Client: The target is a group II intron maturase-specific domain-containing protein: MNCRPSRSAKRKFKDKLRKLTSRKRPGTFHEIITKINQTTTGWINYYGISNMKSFIKDIQQWLHHRLRQLIWKRWKLVRTKYKMLRKYGINHEDAMKLANTRKGYWRVSLNDIIHRAIPNEKLRKWGLKDLSTLYELRYLKG

The starting design is a 75-residue minibinder: DEEEKKKMIDFFKKEYDKAMKKAEKVGSKEAKELAKKAKKMYNDFLKYIKEGDLDKADDVLKKAYEFMMDKIMIL

Backbone model:
């Protein structure tokens, strides 16, 4: 049996992840990560026997950008943004520059400074499951 | 300034190339039409970059990335 996701199934998966990572979503970051993990694990367990490595890679990249936007919004105040950037190893000059930006959340999520502060590894340490790993394990089992 | 432009261009070019390759592989009439729309968005983005209007360039990039992810990468 071939459980290949339809276009509709892929769209619904992305739409659910979009809703879970809305910048207006209530709940703690931990609660959001938990719901993301439940959604991704269930979806990949169901569809992961099919060849969709490229889609999983693309969806993960997109999801990480969404999460950086959410985190940036939740820091709210310039002082908090500066403090957190410094905590995550960003020097004074770069932290001041980014914390004082008037640029939108998406544009910030592409900035090199935010990627140095919140690399993909840090998202994993906070509990986000690696979709490529989930997919590889599921695909190999077959 | 120029560093930001380069990062925006590199990101869009990378995602654009992926989407165009996916559409070419599918090869349907629908895929070709979606690719044409993505190409227009990319050209609009490059125009705003050349004009120095980074706010408009960013808006086009965001909309194009969501379009490609929603319409092309799911094919």
């Amino acid at each position: 049996m071939n459980c290949r996701p339809s276009r509709s199934a892929k769209r619904k998966f992305k739409d659910k992840l979009r809703k879970l990572t809305s910048r207006k979503r209530p709940g703690t970051f931990h609660e959001i990560i938990t719901k993301i993990n439940q959604t991704t694990t269930g979806w990949i367990n169901y569809y992961g026997i099919s060849n969709m490595k490229s889609f999983i890679k693309d969806i993960q990249q997109w999801l990480h950008h969404r999460l950086r936007q959410l985190i940036w919004k939740r820091w709210k105040l310039v002082r908090t943004k500066y403090k957190m950037l410094r905590k995550y190893g960003i020097n004074h000059e770069d932290a001041m520059k980014l914390a004082n930006t008037r640029k939108g959340y998406w544009r910030v999520s592409l900035n090199d400074i935010i990627h140095r502060a919140i690399p993909n590894e840090k998202l994993r340490k906070w509990g986000l499951k690696d979709l490529s790993t989930l997919y590889e394990l599921r695909y190999l089992k077959g | 300034d120029e560093e930001e432009k380069k990062k925006m261009i590199d990101f869009f070019k990378k995602e654009y190339d992926k989407a165009m390759k996916k559409a070419e592989k599918v090869g349907s009439k629908e895929a070709k039409e979606l690719a044409k729309k993505a190409k227009k968005m990319y050209n609009d983005f490059l125009k705003y970059i050349k004009e120095g209007d980074l706010d408009k360039a960013d808006d086009v990039l965001k909309k194009a990335y969501e379009f490609m992810m929603d319409k092309i990468m799911i094919l």

What is the site like?

Consultant: It is mostly helical and rich in lysine and arginine, with target Trp62 and Trp106 offering aromatic surfaces. The binder meets it mainly through helices 1 and 3 and its tail. All structures and mutation effects here come from computational prediction, not measurement.

Client: The first step is D70W. Binder Asp70, in helix 3, forms salt bridges with target Lys14 and Arg18, near target Asp15. Does tryptophan improve complementarity?

Consultant: No, predicted binding worsens greatly, and no reliable pose emerges. Those salt bridges probably outweigh any repulsion from target Asp15.

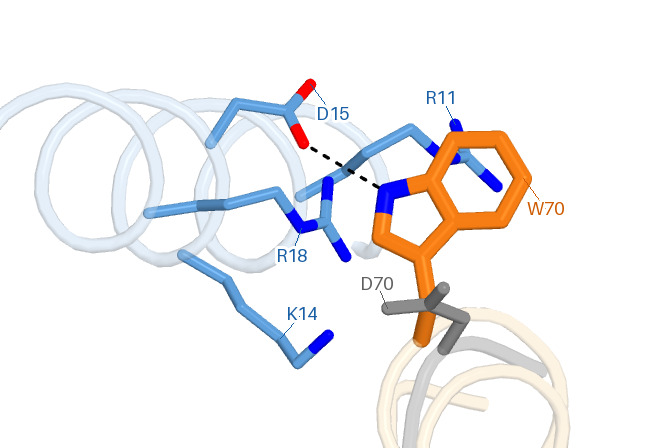
D70W, with the old side chain gray, the new one orange, and target Arg11, Lys14, Asp15 and Arg18 blue. These views use one predicted model apiece and draw its polar contacts as dashes; the text follows the consensus of the predictions, so the two can differ.

Client: Binder Met69, in helix 3, rests against target Lys14, Asp58, Ile59 and Trp62. Does M69Q lose affinity?

Consultant: Yes, predicted affinity falls. Glutamine keeps target Lys14 and Trp62 but loses Asp58 and Ile59. A polar amide may suit this partly hydrophobic patch less well.

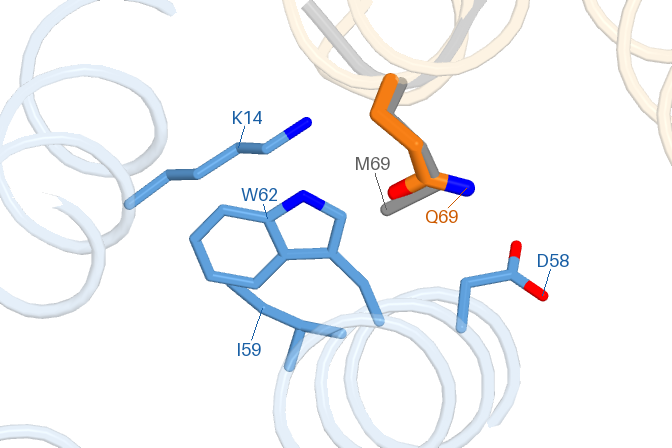
M69Q with target Lys14, Asp58, Ile59 and Trp62.

Client: Is M69Y, replacing the same methionine, expected to keep, gain or lose binding?

Consultant: It is likely to lose binding. Tyrosine retains the other contacts but also misses target Ile59, suggesting that flexible methionine reaches where a ring cannot.

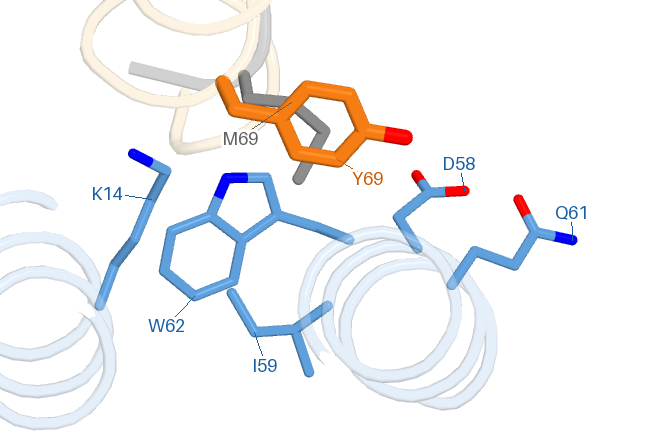
M69Y with target Lys14, Asp58, Ile59, Gln61 and Trp62.

Client: The binder's own Asp58, in helix 3, lies against target Arg107. Does D58Q improve the fit?

Consultant: No, modelled binding is much worse, with no dependable placement of the binder. Either the lost charge or the added length could be responsible.

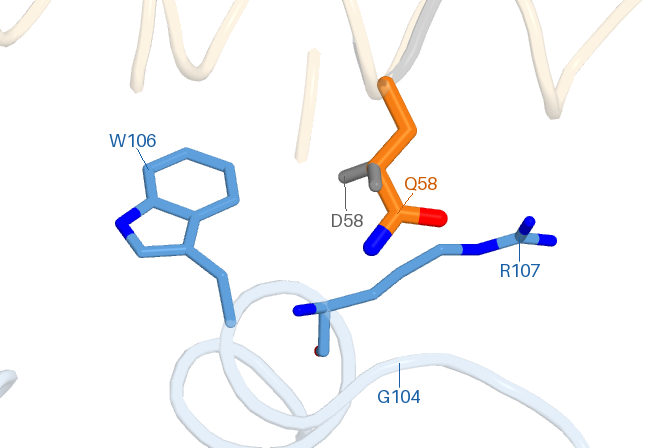
D58Q overlaid on the earlier pose, with target Gly104, Trp106 and Arg107.

Client: Binder Leu54, in helix 3, only grazes target Arg107. Does L54E lose affinity?

Consultant: Yes, predicted affinity drops sharply, and the pose becomes uncertain. So faint a contact does not explain this; perhaps leucine supports the binder's fold.

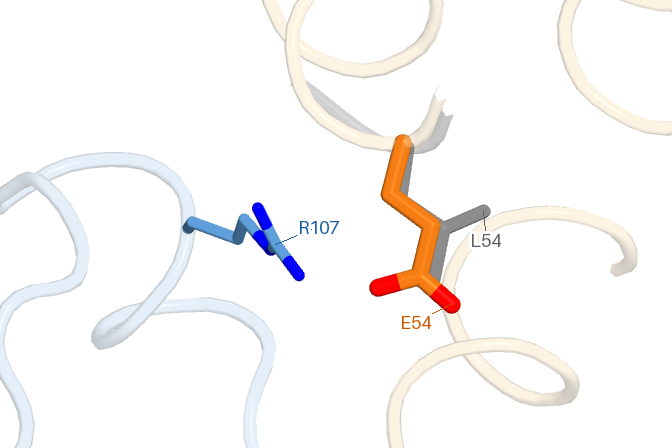
L54E overlaid on the earlier pose, with target Arg107.

Client: Binder Glu66, in helix 3, pairs with target Lys14 and Arg18 and hydrogen-bonds to target Trp62. Should E66D keep, gain or lose binding?

Consultant: A loss is expected. Aspartate hardly reaches those partners, probably because it holds the same charge on a chain one carbon shorter.

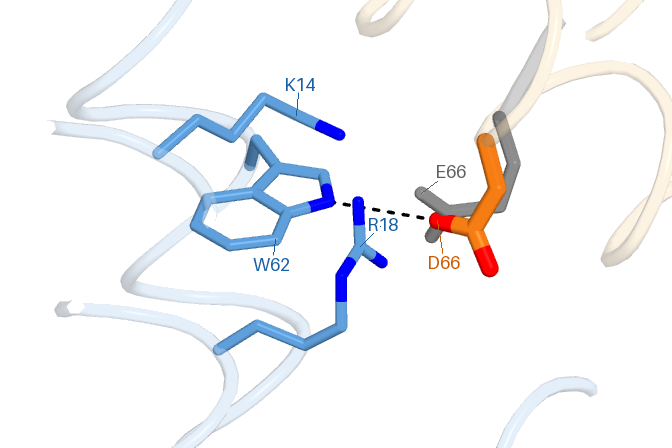
E66D with target Lys14, Arg18 and Trp62.

Client: Binder Tyr65, in helix 3, sits against target Trp62 and Trp106. Does Y65V improve complementarity?

Consultant: No, computed binding worsens greatly, leaving no trustworthy pose. Valine is probably too small to span the tryptophans, and it favors helices less.

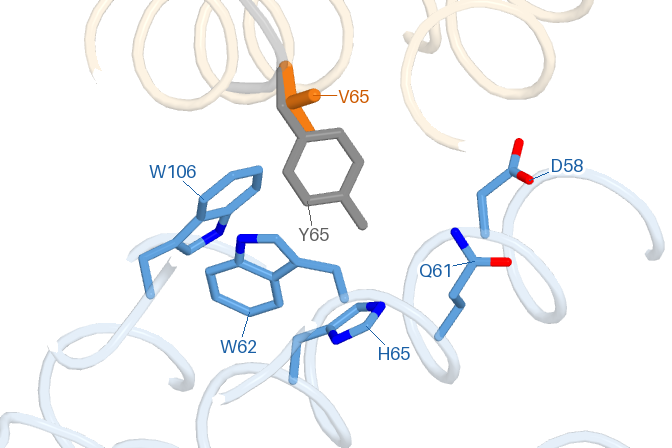
Y65V overlaid on the earlier pose, with target residues including Trp62 and Trp106.

Client: Binder Leu75 ends the tail, touching target Arg7 while its backbone hydrogen-bonds to target Lys10. Does L75V lose affinity?

Consultant: Yes, it is predicted to. Valine still touches target Arg7, but the backbone bond disappears. Branching near the backbone may shift the tail, and new contacts elsewhere with target Arg107 apparently do not compensate.

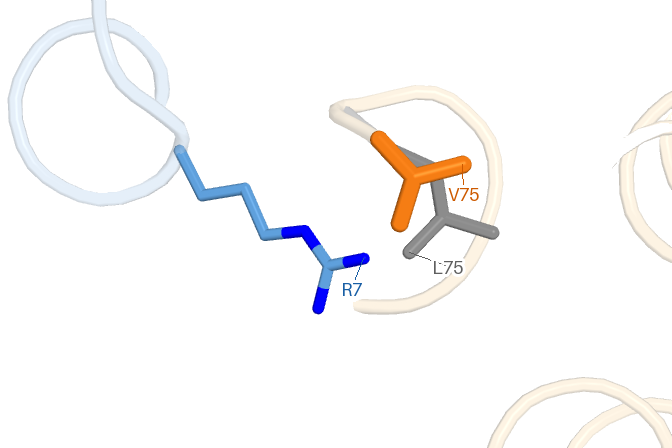
L75V with target Arg7.

Client: Binder Lys14, in helix 1, brushes target Gln61. What is expected of K14S: binding kept, gained or lost?

Consultant: Likely kept. Serine makes no consistent target contact, so this position seems to contribute little. The starting sequence remains the working design.

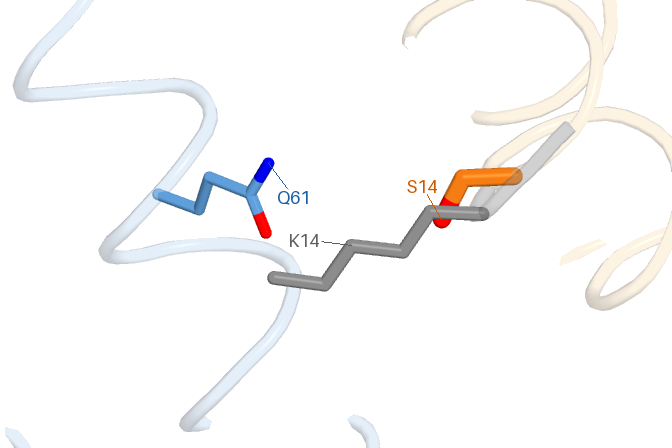
K14S with target Gln61.

Client: Binder Glu4, in helix 1, forms salt bridges with target Lys103 and Arg107. Does E4D improve the fit?

Consultant: No, predicted binding is about unchanged, and the mutation is not kept. Aspartate preserves both bridges, suggesting that this spot tolerates a shorter acid.

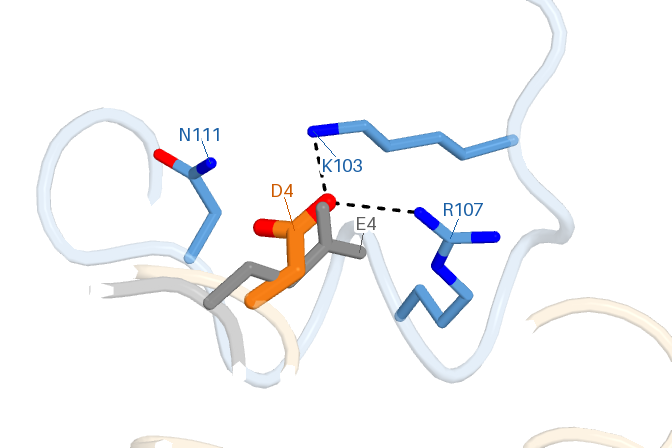
E4D with target Lys103, Arg107 and Asn111.

Client: Binder Ile74, in the tail, leans on target Lys10 and hydrogen-bonds to it through the backbone. Does I74F lose affinity?

Consultant: Yes, modelled affinity declines. Phenylalanine spreads across target Lys10, Arg11, Lys14 and Phe55, but the backbone bond is gone. That bond may matter more than broader packing.

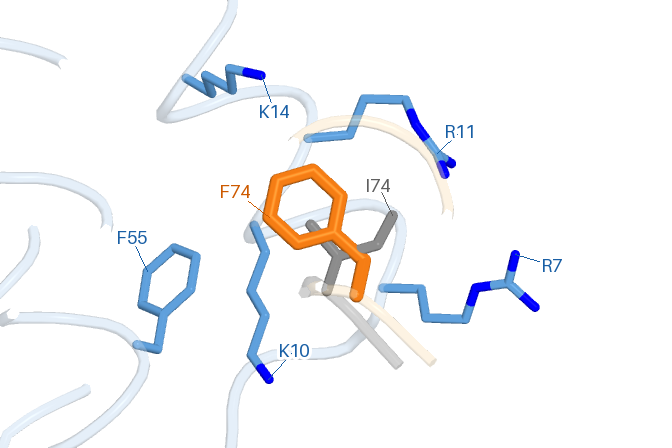
I74F with target Arg7, Lys10, Arg11, Lys14 and Phe55.

Client: Binder Met73, also in the tail, skims target Phe55 and Asp58. Should M73F keep, gain or lose binding?

Consultant: It is predicted to gain binding. Phenylalanine settles against target Asp58, perhaps because a rigid ring offers a steadier surface. M73F joins the working design.

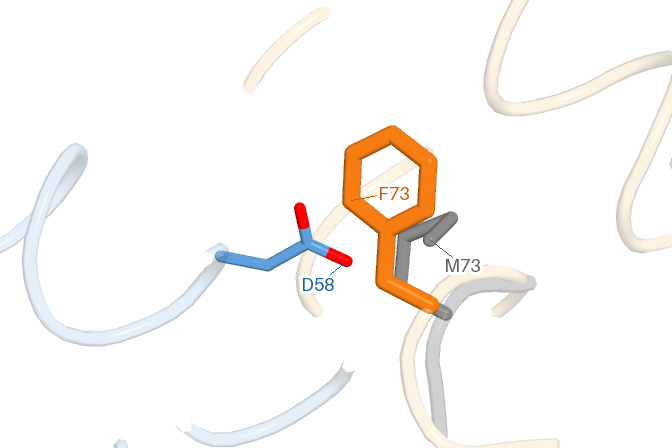
M73F with target Asp58.

Client: Binder Glu15, in helix 1, hydrogen-bonds to target Gln61. Does E15K improve complementarity?

Consultant: Yes, predicted binding improves. Lysine keeps that bond, while binder Lys18 gains a hydrogen bond to target Ser54 and packing against target Asp58. The glutamate lay near that aspartate in the starting design, so reversing its charge plausibly helps. E15K is carried forward.

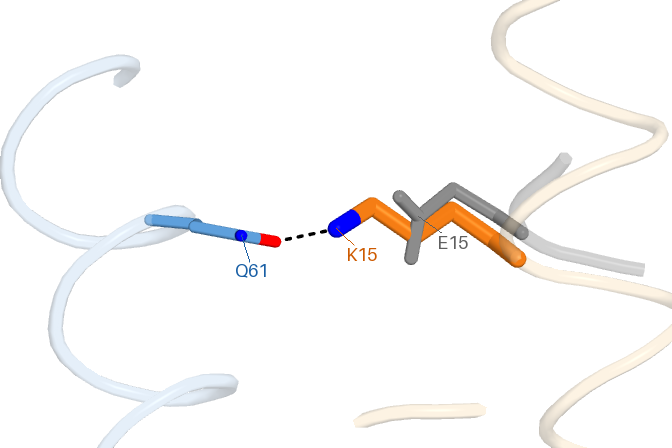
E15K with target Gln61.

Client: Binder Ile74 now touches target Arg7 and Lys10, retaining its backbone bond to the latter. Does I74L lose affinity?

Consultant: Yes, the predicted loss is large. Leucine contacts target Lys10, Arg11 and Phe55 but, like phenylalanine, lacks the backbone bond. Isoleucine's shape may position the tail to form it.

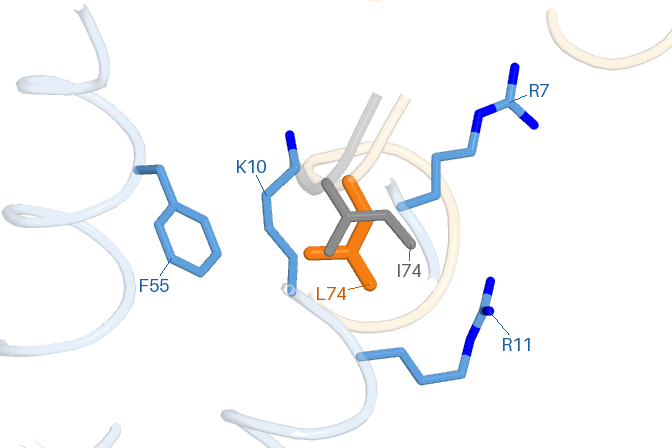
I74L with target Arg7, Lys10, Arg11 and Phe55.

Client: K15Y replaces the binder's new lysine, which bonds to target Gln61. Is binding likely to hold, rise or fall?

Consultant: It is expected to fall steeply. Tyrosine keeps the bond, but binder Lys18 loses its link to target Ser54. Every residue tried here bonds to target Gln61, so positive charge is probably lysine's advantage.

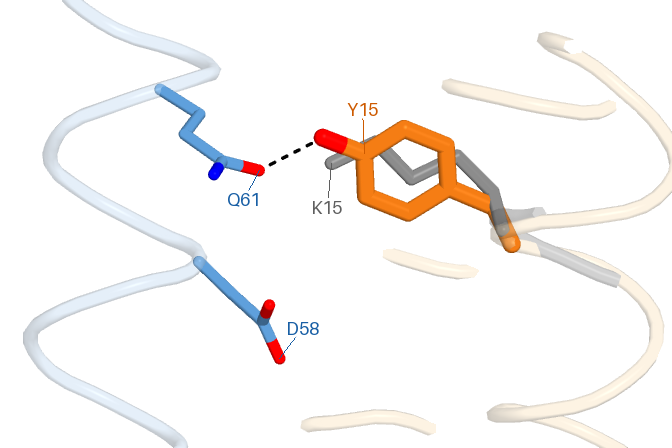
K15Y with target Asp58 and Gln61.

Client: This step applies E66D to the updated working design, where binder Glu66 still engages target Lys14, Arg18 and Trp62. Does the fit improve?

Consultant: No, computed binding is far worse. Aspartate loses the salt bridges and hydrogen bond, only grazing target Lys14 and Trp62. Reach again seems to be the problem.

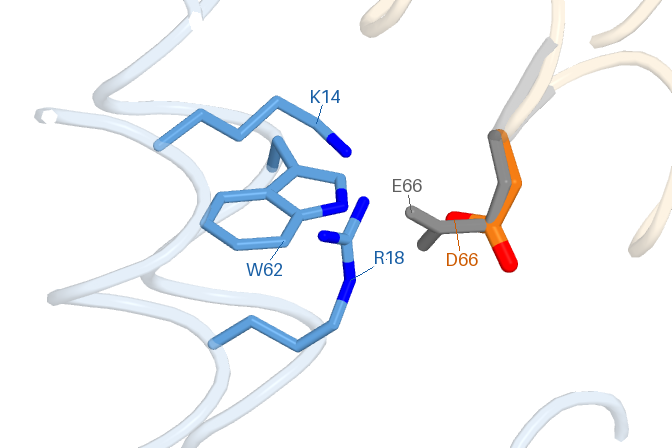
E66D with target Lys14, Arg18 and Trp62.

Client: Binder Glu3, in helix 1, sits near the similarly charged target Asp112. Does E3Q lose affinity?

Consultant: No, predicted affinity is roughly preserved. Glutamine has no lasting target contact, and the repulsion it removes is probably minor. It is not adopted.

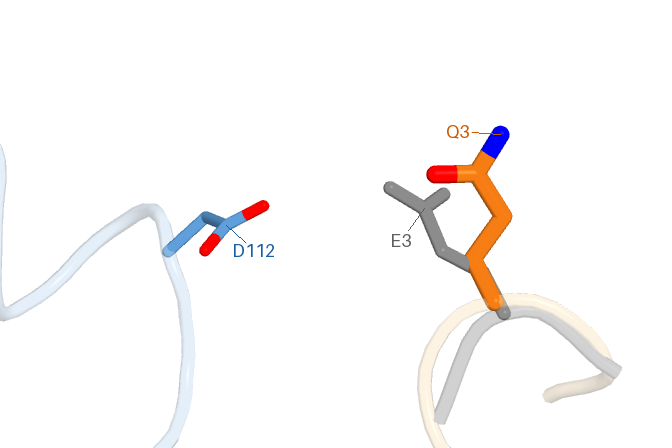
E3Q with target Asp112.

Client: Binder Lys62, in helix 3, lies against target Trp106. Should K62L keep, gain or lose binding?

Consultant: A loss is predicted. Leucine touches the same tryptophan, so the contacts do not explain it. Lysine's charge might interact favorably with the ring.

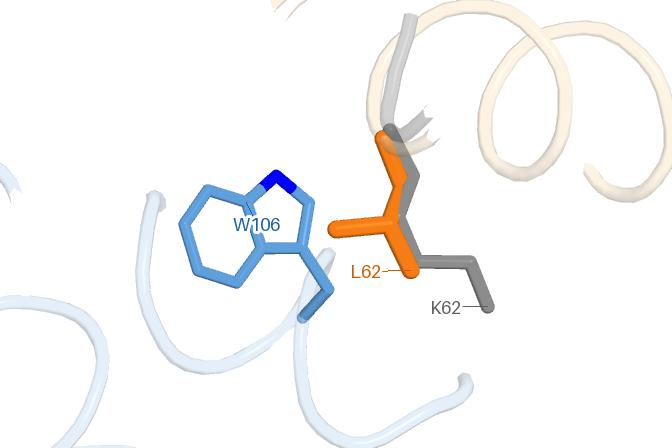
K62L with target Trp106.

Client: Binder Asp58 still rests on target Arg107. Does D58N improve complementarity?

Consultant: Yes, modelled binding improves, and D58N enters the working design. Asparagine touches the same arginine, leaving the gain unexplained by contacts. Since it is also neutral, glutamine's poor result more likely reflects length than lost charge, although that step uses an earlier design.

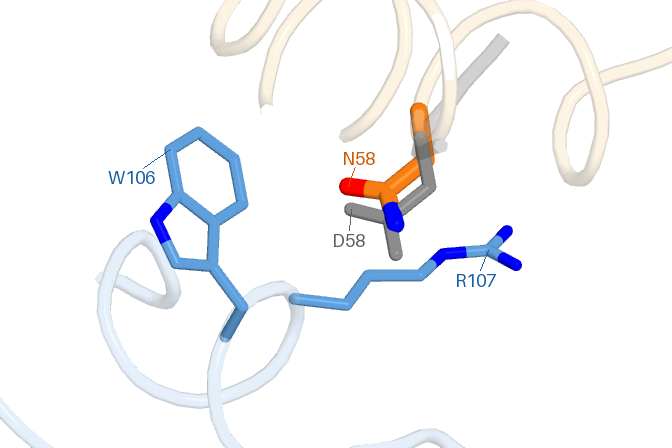
D58N with target Trp106 and Arg107.

Client: Which design is best overall?

Consultant: The one combining M73F, E15K and D58N: DEEEKKKMIDFFKKKYDKAMKKAEKVGSKEAKELAKKAKKMYNDFLKYIKEGDLDKANDVLKKAYEFMMDKIFIL

Its interface is confidently modelled, and its predicted binding is far better than the starting design's.

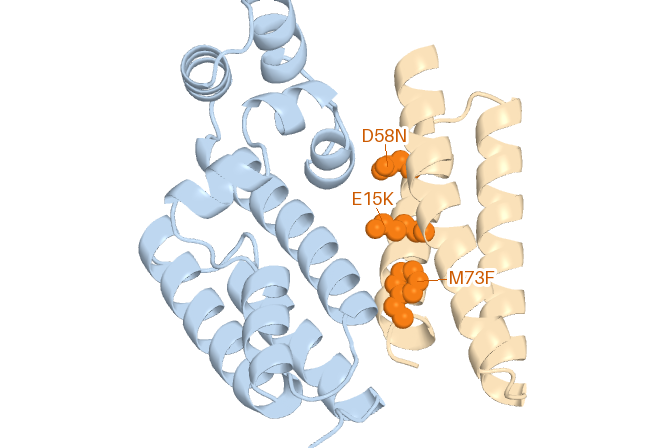
The final complex, with the target pale blue, the binder pale orange, and the side chains changed by E15K, D58N and M73F as orange spheres.

Client: What does this target want from a binder?

Consultant: The predictions favor an interface built on binder helix 3: aromatic Tyr65 across target Trp62 and Trp106, flexible Met69 reaching target Ile59, and acidic Glu66 and Asp70 facing target Lys14 and Arg18. That helix also does best with Leu54, Lys62 and a short amide at 58. Elsewhere on the binder, they favor positive charge at 15 and phenylalanine at 73, both near target Asp58, with Ile74 holding its backbone bond to target Lys10 and leucine at 75.

Binder positions 3, 4 and 14 tolerate the mutations tried. The predictions argue against shortening the side chain at 66, lengthening it at 58, shrinking it at 65, putting an acid at 54, or trading salt bridges and backbone bonds for hydrophobic contact.